The target is a RelE/ParE family toxin of a type II toxin-antitoxin system from Pseudonocardiales, possibly a single domain of the protein: MTYKIEVDPEARDQIRGLPPALLNALGEVMSMLELTPWHGAPFVAANPDGSVRQIVFGHGGTTVVVYMILEHQLRVDVLKVMWVG

The starting binder is a nanobody (VHH) of 120 residues: EVQLVESGGGLVQPGGSLRLSCAASGFTLGNTEMAWFRQAPGKEREFVAESSPFWSPRYGASVVGRFTMSRDDSKNTVYLQMNSLRAEDTAVYYCAALPLGTGSTDYQYWGQGTLVTVSS

Backbone model:
């Protein structure tokens, strides 16, 4: 069972701006989102079962993917990719 | 030198199908967004399809459900399968590339185009 990955326009622009060192790590994150998106941490800690999740990646934890799981549609919408660089 | 060479255009009847190819050289498809655009005479260039290494293919509203974009990394080539063709699909079709990780957010490389004519 795999999830379809959709990416909001803002997140597409953010991915296009990533340095090359982060592209392989992003690929691994996207593979996880296709298979096990619920493994990400809740975006709001007070809502641990919430569908908005986050994953920190990159050396030193410099990049965050924020996404929403639409379980009934087997879809993940990537909302933001934030790089502190 | 980066080059994109489109092929497969031609004359086809309404309701027919064509498969366009875009052979890339000077880079590998890997972490590259590839796209198809088209331009009909007297009209502005129109987005048709996009293939990304990170998300599902996207399509323009006028072609969704009829066109399918794919890639073959072993041949360094992307394809556009065009089904249920209509007269309004008549255009020059261009392949474009945006290599990721270069700082650019716009397509940097463009082919010369291949003509598709849909006519009785």
């Amino acid at each position: 069972m795999t999830y379809k990955i959709e990416v909001d326009p803002e997140a597409r622009d953010q991915i296009r701006g990533l340095p090359p060192a982060l592209l392989n790590a992003l690929g691994e994150v996207m593979s996880m989102l296709e298979l096990t998106p619920w493994h990400g941490a809740p975006f709001v800690a007070a809502n641990p079962d919430g569908s908005v999740r986050q994953i920190v990646f990159g050396h030193g934890g410099t990049t965050v993917v924020v996404y929403m799981i639409l379980e009934h549609q087997l879809r993940v919408d990537v909302l933001k990719v934030m790089w502190v660089g | 030198e980066v080059q994109l060479v489109e092929s497969g255009g031609g004359l086809v009847q309404p309701g027919g199908s064509l498969r366009l190819s875009c052979a890339a050289s000077g880079f590998t498809l890997g972490n590259t967004e590839m796209a198809w655009f088209r331009q009909a005479p007297g009209k502005e260039r129109e987005f048709v399809a996009e293939s990304s290494p990170f998300w599902s293919p996207r399509y323009g509203a006028s072609v969704v459900g009829r066109f399918t974009m794919s890639r073959d990394d072993s041949k360094n080539t992307v394809y556009l399968q065009m089904n249920s063709l209509r007269a309004e699909d008549t255009a020059v079709y261009y392949c474009a590339a945006l290599p990721l990780g270069t700082g650019s957010t716009d397509y940097q490389y463009w082919g010369q185009g291949t003509l598709v004519t849909v006519s009785s």

The site spans a helical surface of the target, with basic R12 and R16 beside hydrophobic I15, L23, L26 and M30, and a strand carrying K4, I5 and V7. At the outset, the binder's CDR2 reaches both the strand and the helical surface, while all three CDRs contact target R16. Numbering is sequential along each chain and follows no antibody scheme.

All structures and effects on binding described here are computed predictions, not measurements. Each variant is built on and compared with the best design so far, called the incumbent.

## Variant 1: F54L

Binder F54, in CDR2, rests against target I15, L23, L26, G27 and M30. With leucine in its place, computed binding goes up, and the variant becomes the incumbent.

L54 only grazes those residues and target I5, and binder N31 and L100 lose their contact with target L23. A smaller hydrophobic side chain may let the loop settle differently, but the contacts alone do not explain the gain.

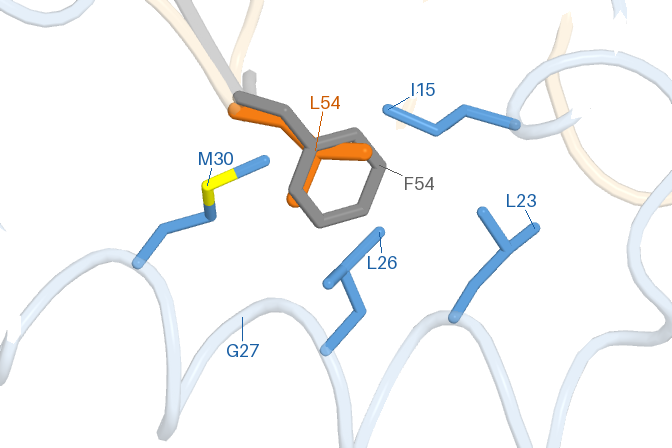
F54L is shown with the old side chain in gray, the new one in orange, and target I15, L23, L26, G27 and M30 in blue. Only one of the repeated predictions is pictured each time, with dashes for its possible hydrogen bonds; the text follows the consensus of the predictions, so the two can differ.

## Variant 2: E33F+L98F

Binder E33 in CDR1 and L98 in CDR3 both lie against target R16, and E33 forms a salt bridge with it. Changing both to phenylalanine ranks far worse and is not carried forward.

The binder can no longer be placed reliably. Loss of the charge pair and crowding by the rings are both plausible causes, and the two substitutions cannot be judged separately.

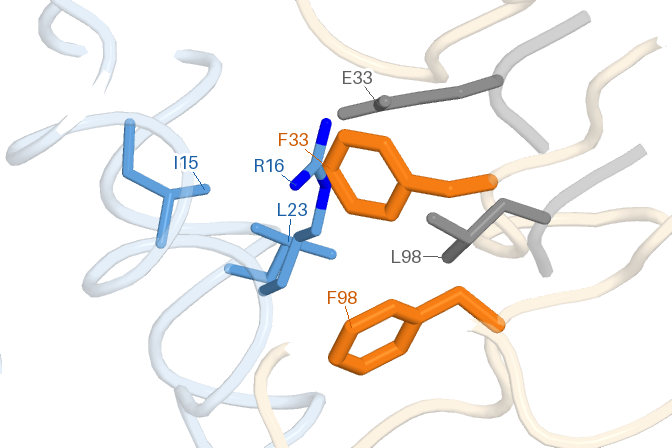
E33F+L98F is shown with target I15, R16 and L23.

## Variant 3: N31R+P57Y

Neither N31 in CDR1 nor P57 in CDR2 of the incumbent touches the target consistently. The double substitution is favored by the calculation, and both changes are kept.

R31 and Y57 also lack persistent target contacts in this variant, so the gain has no evident source at the interface. The longer reach of arginine or a freer CDR2 backbone could contribute.

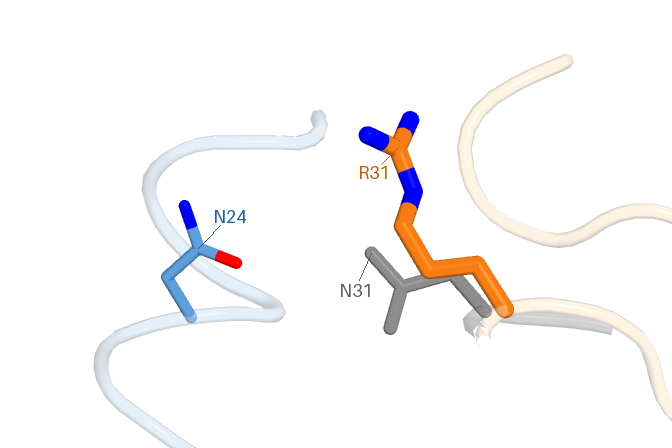
N31R is shown with target N24.

## Variant 4: S56F

Binder S56, in CDR2, hydrogen bonds to the backbone of target I5, in part through its own backbone. Phenylalanine here is predicted to diminish binding sharply, so serine stays.

F56 lies against target E34 instead, the hydrogen bonds to I5 disappear, and binder W55 also loses contact with I5. The ring probably cannot fit where serine does and pulls CDR2 away from the strand.

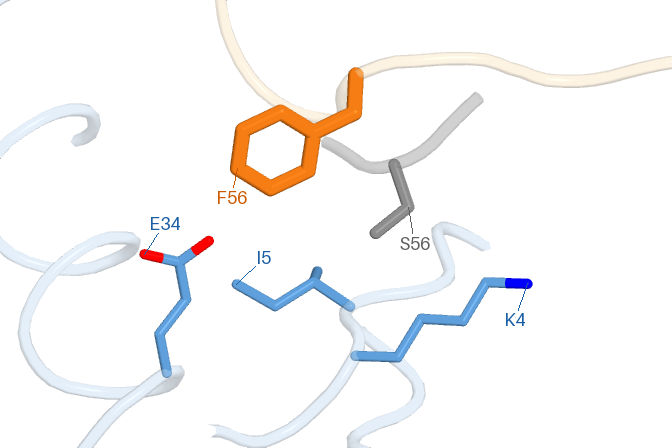
S56F is shown with target K4, I5 and E34.

## Variant 5: Y57P+T105S

This variant restores proline at binder position 57, where tyrosine has no regular target partner, and shortens CDR3 residue T105, which leans on target R16. Computed binding goes down, and the incumbent stands.

P57 brushes target K4, and S105 makes a backbone hydrogen bond to R16. The cost may come from constraining CDR2 again, from losing the threonine methyl group, or from both.

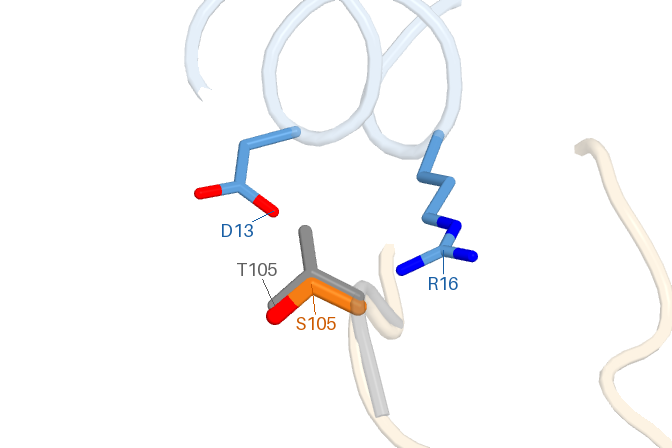
T105S is shown with target D13 and R16.

## Variant 6: L54V+R58D

In CDR2, binder L54 lightly touches the hydrophobic patch around target I15 and L23, while R58 sits against target R12 despite their like charges. The pair of substitutions is strongly disfavored and is dropped.

No dependable binding geometry emerges, although aspartate might seem the better partner for R12. It may be too short to replace the packing of R58, or the β-branched valine may fit the patch poorly.

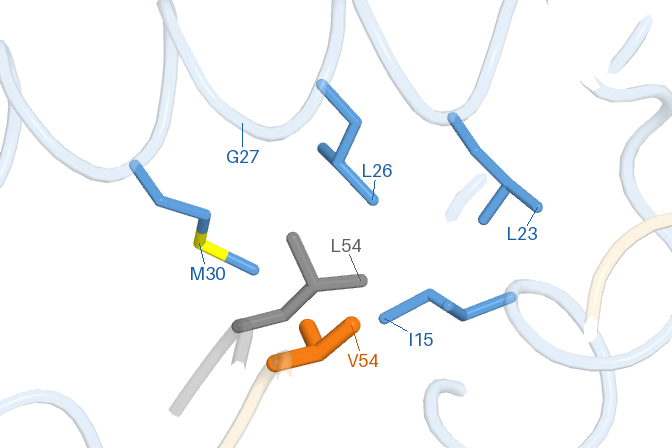
L54V is shown with target I15, L23, L26, G27 and M30.

## Variant 7: S56D

Aspartate replaces binder S56, the CDR2 residue hydrogen bonded to the backbone of target I5. The variant ranks worse, and S56 is retained.

D56 preserves the hydrogen bonds, but binder W55 loses contact with I5, as it does with S56F. Both results suggest that side chains larger than serine disturb the fit against the strand. The surviving bonds may explain why aspartate costs less than phenylalanine.

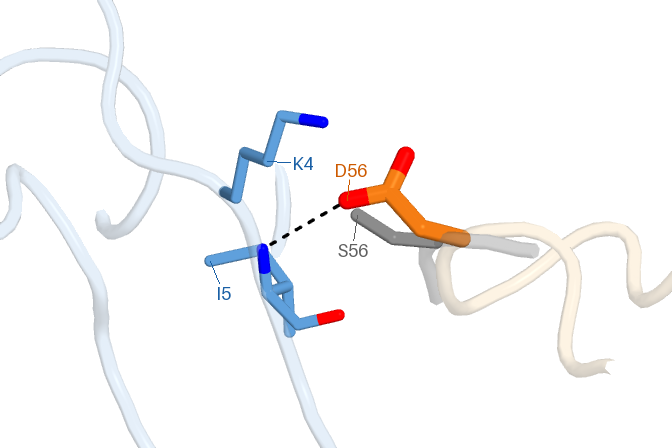
S56D is shown with target K4 and I5.

## Variant 8: E50W

Binder E50, in CDR2, joins E33 in forming salt bridges with target R16. Computed binding falls steeply with tryptophan, leaving the incumbent in place.

The prediction gives no trustworthy arrangement of the complex. The substitution removes a negative charge and adds a large ring beside the arginine, and either effect could be responsible.

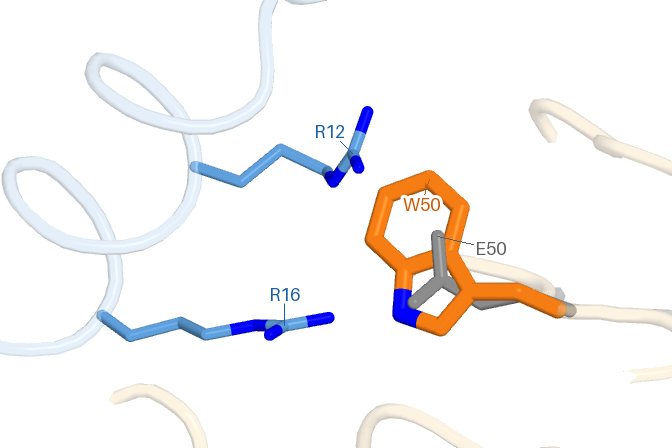
E50W, overlaid on the incumbent's pose, is shown with target R12 and R16.

## Variant 9: R58P+T105L

Binder R58 in CDR2 contacts target R12, and T105 in CDR3 contacts target R16. With proline and leucine at these positions, the design ranks far worse, and neither is kept.

The position of the binder becomes uncertain. Proline could distort CDR2 near its pairing with the strand, and leucine could crowd R16, but this variant does not distinguish the two.

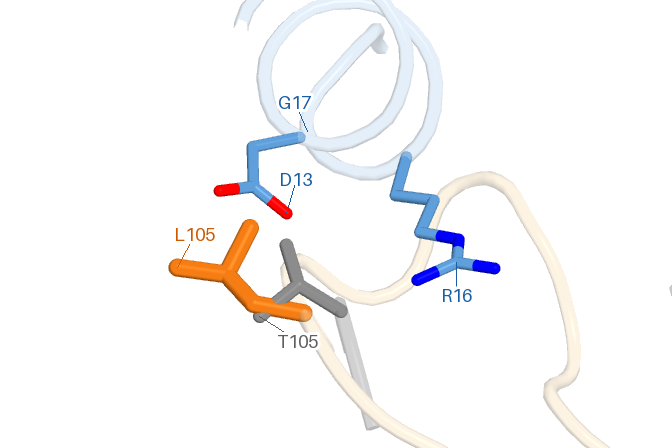
T105L is shown with target D13, R16 and G17.

## Variant 10: L54F+D106T

Binder L54, which skims the target's hydrophobic patch, reverts to phenylalanine, and CDR3 residue D106, which has no stable target contact, becomes threonine. Computed binding is essentially unchanged, so the incumbent remains.

F54 again packs against target I15, L23, L26, G27 and M30, while T106 finds no lasting partner. As in variant 1, fuller contact at position 54 brings no evident advantage. The earlier preference for leucine may depend on the surrounding sequence or be offset here by D106T.

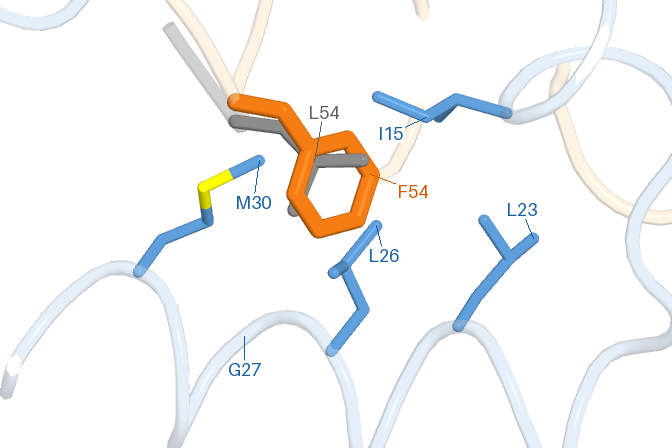
L54F is shown with target I15, L23, L26, G27 and M30.

## Variant 11: L98E+L100W

Binder L98 and L100, both in CDR3, lie against target R16. The calculation strongly disfavors replacing them with glutamate and tryptophan, and both leucines stay.

The complex is too uncertain for new contacts to be assigned. Both variants that alter L98 fare very poorly, which is consistent with a need for its aliphatic packing on R16, although each carries a second substitution.

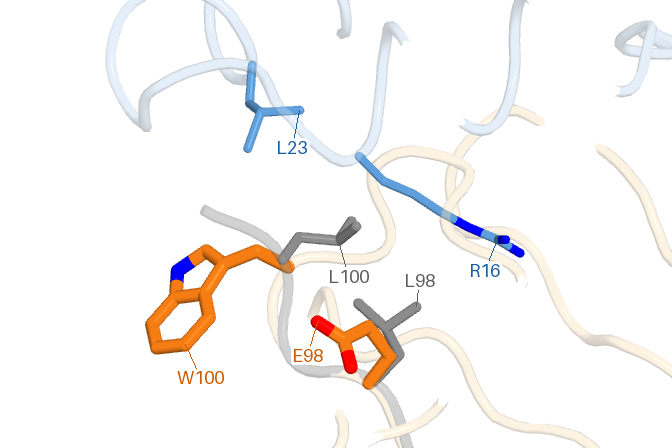
L98E+L100W, overlaid on the incumbent's pose, is shown with target R16 and L23.

## Variant 12: S104P

Binder S104, in CDR3, makes only glancing contact with target R16. The proline variant ranks about level with the incumbent and is not adopted.

P104 touches R16 just as lightly, and binder S56 gains a contact with target K4. Position 104 seems peripheral enough to tolerate a stiffer backbone and the loss of a hydroxyl group.

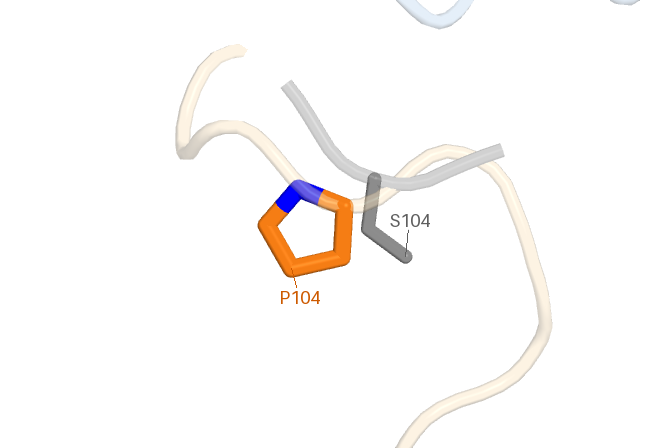
S104P is shown with no target residue near enough to be drawn.

## Variant 13: W55K+R58L

In CDR2, binder W55 nestles among target I5, V7, R12 and I15, and R58 also contacts R12. Together, the substitutions are predicted to diminish binding greatly, and they are discarded.

No reliable docking arrangement remains. Lysine probably substitutes poorly for a broad ring on this largely nonpolar surface, and it brings positive charge toward R12. R58L may add to the loss.

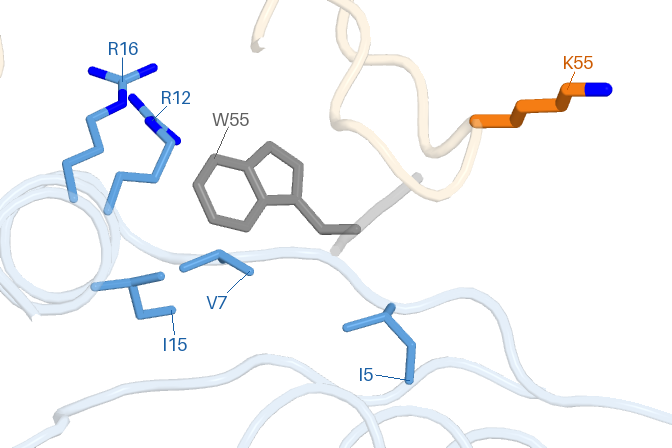
W55K, overlaid on the incumbent's pose, is shown with target I5, V7, R12, I15 and R16.

## Variant 14: T105N

Binder T105, which rests on target R16 from CDR3, changes to asparagine. Computed binding drops, and threonine is retained.

N105 touches target D13 as well as R16, so lost contact does not explain the result. The compact, branched shape of threonine may fit best here. That would agree with the serine and leucine variants, although neither isolates this position.

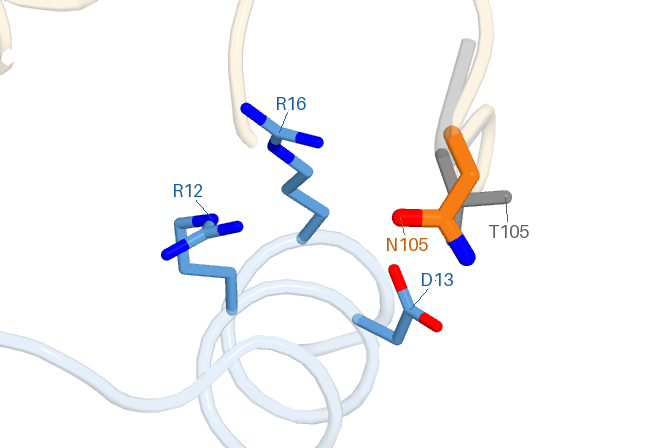
T105N is shown with target R12, D13 and R16.

## Variant 15: W55V

Valine replaces binder W55, whose ring spans target I5 and V7 on the strand and R12 and I15 on the helical surface. The variant ranks far worse, so tryptophan stays.

The binder has no well-defined placement. This single substitution shows that the prediction depends on W55. Hydrophobicity alone appears insufficient, probably because valine is too small to bridge strand and helix.

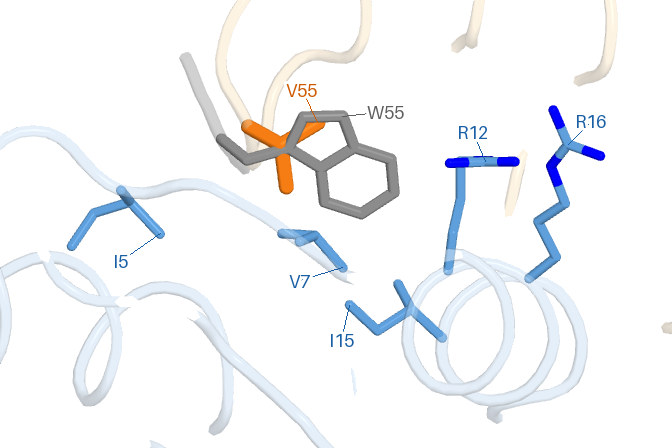
W55V is shown with target I5, V7, R12, I15 and R16.

## Variant 16: E33D+P99E

Binder E33 in CDR1 packs against target R16 and forms a salt bridge with it, whereas P99 in CDR3 has no consistent target contact. The pair is predicted to boost binding and gives the new incumbent.

D33 keeps the salt bridge without the packing, and E99 has no steady partner on the target. Target R16 gains contact with binder W55 and a hydrogen bond from Y107, while losing contact with L100. Binder S56 now also touches target K4. The shorter acid or a more flexible, more negative CDR3 may help the loops close around R16, but neither substitution can be credited alone.

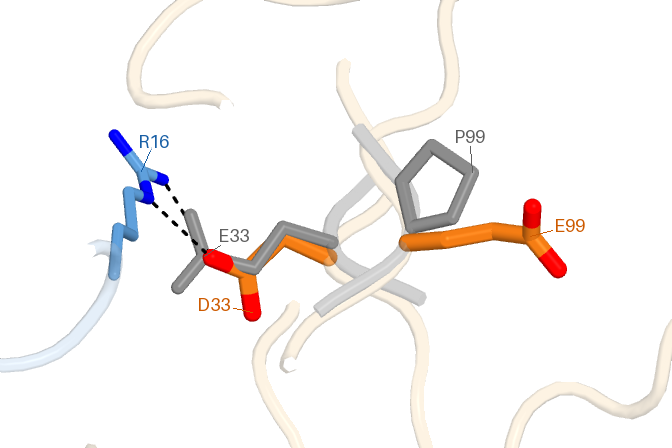
E33D+P99E is shown with target R16.

## The resulting design

The best design is variant 16, which carries N31R+E33D+F54L+P57Y+P99E: EVQLVESGGGLVQPGGSLRLSCAASGFTLGRTDMAWFRQAPGKEREFVAESSPLWSYRYGASVVGRFTMSRDDSKNTVYLQMNSLRAEDTAVYYCAALELGTGSTDYQYWGQGTLVTVSS

It ranks far better than the starting nanobody, and its interface is predicted with confidence. In this complex, binder R31 hydrogen bonds to target N24, a contact that is not steady when R31 is first introduced.

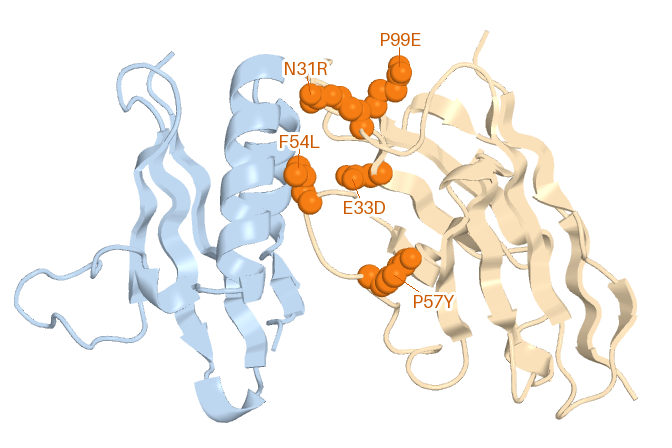
The whole final complex is shown with the target in pale blue, the binder in pale orange, and side chains that differ from the start as orange spheres.

The predictions favor a binder that surrounds target R16 with both charge and packing. Acidic side chains at binder positions 33 and 50 supply salt bridges, L98 and T105 provide moderately sized packing surfaces, and Y107 adds a hydrogen bond. At the target strand, they favor a large aromatic residue, W55, reaching across to the helix, followed by a small serine at position 56 that bonds to the backbone of target I5.

Binder position 54 accepts leucine or phenylalanine, with some evidence for leucine, and position 104 tolerates proline. R58 is best kept despite its closeness to target R12, since every variant replacing it ranks far worse, though always alongside another substitution. The calculation disfavors trading the acids near R16 for bulky rings, shrinking W55, enlarging S56 and replacing T105 with asparagine, and it does not reliably reward extra contact for its own sake.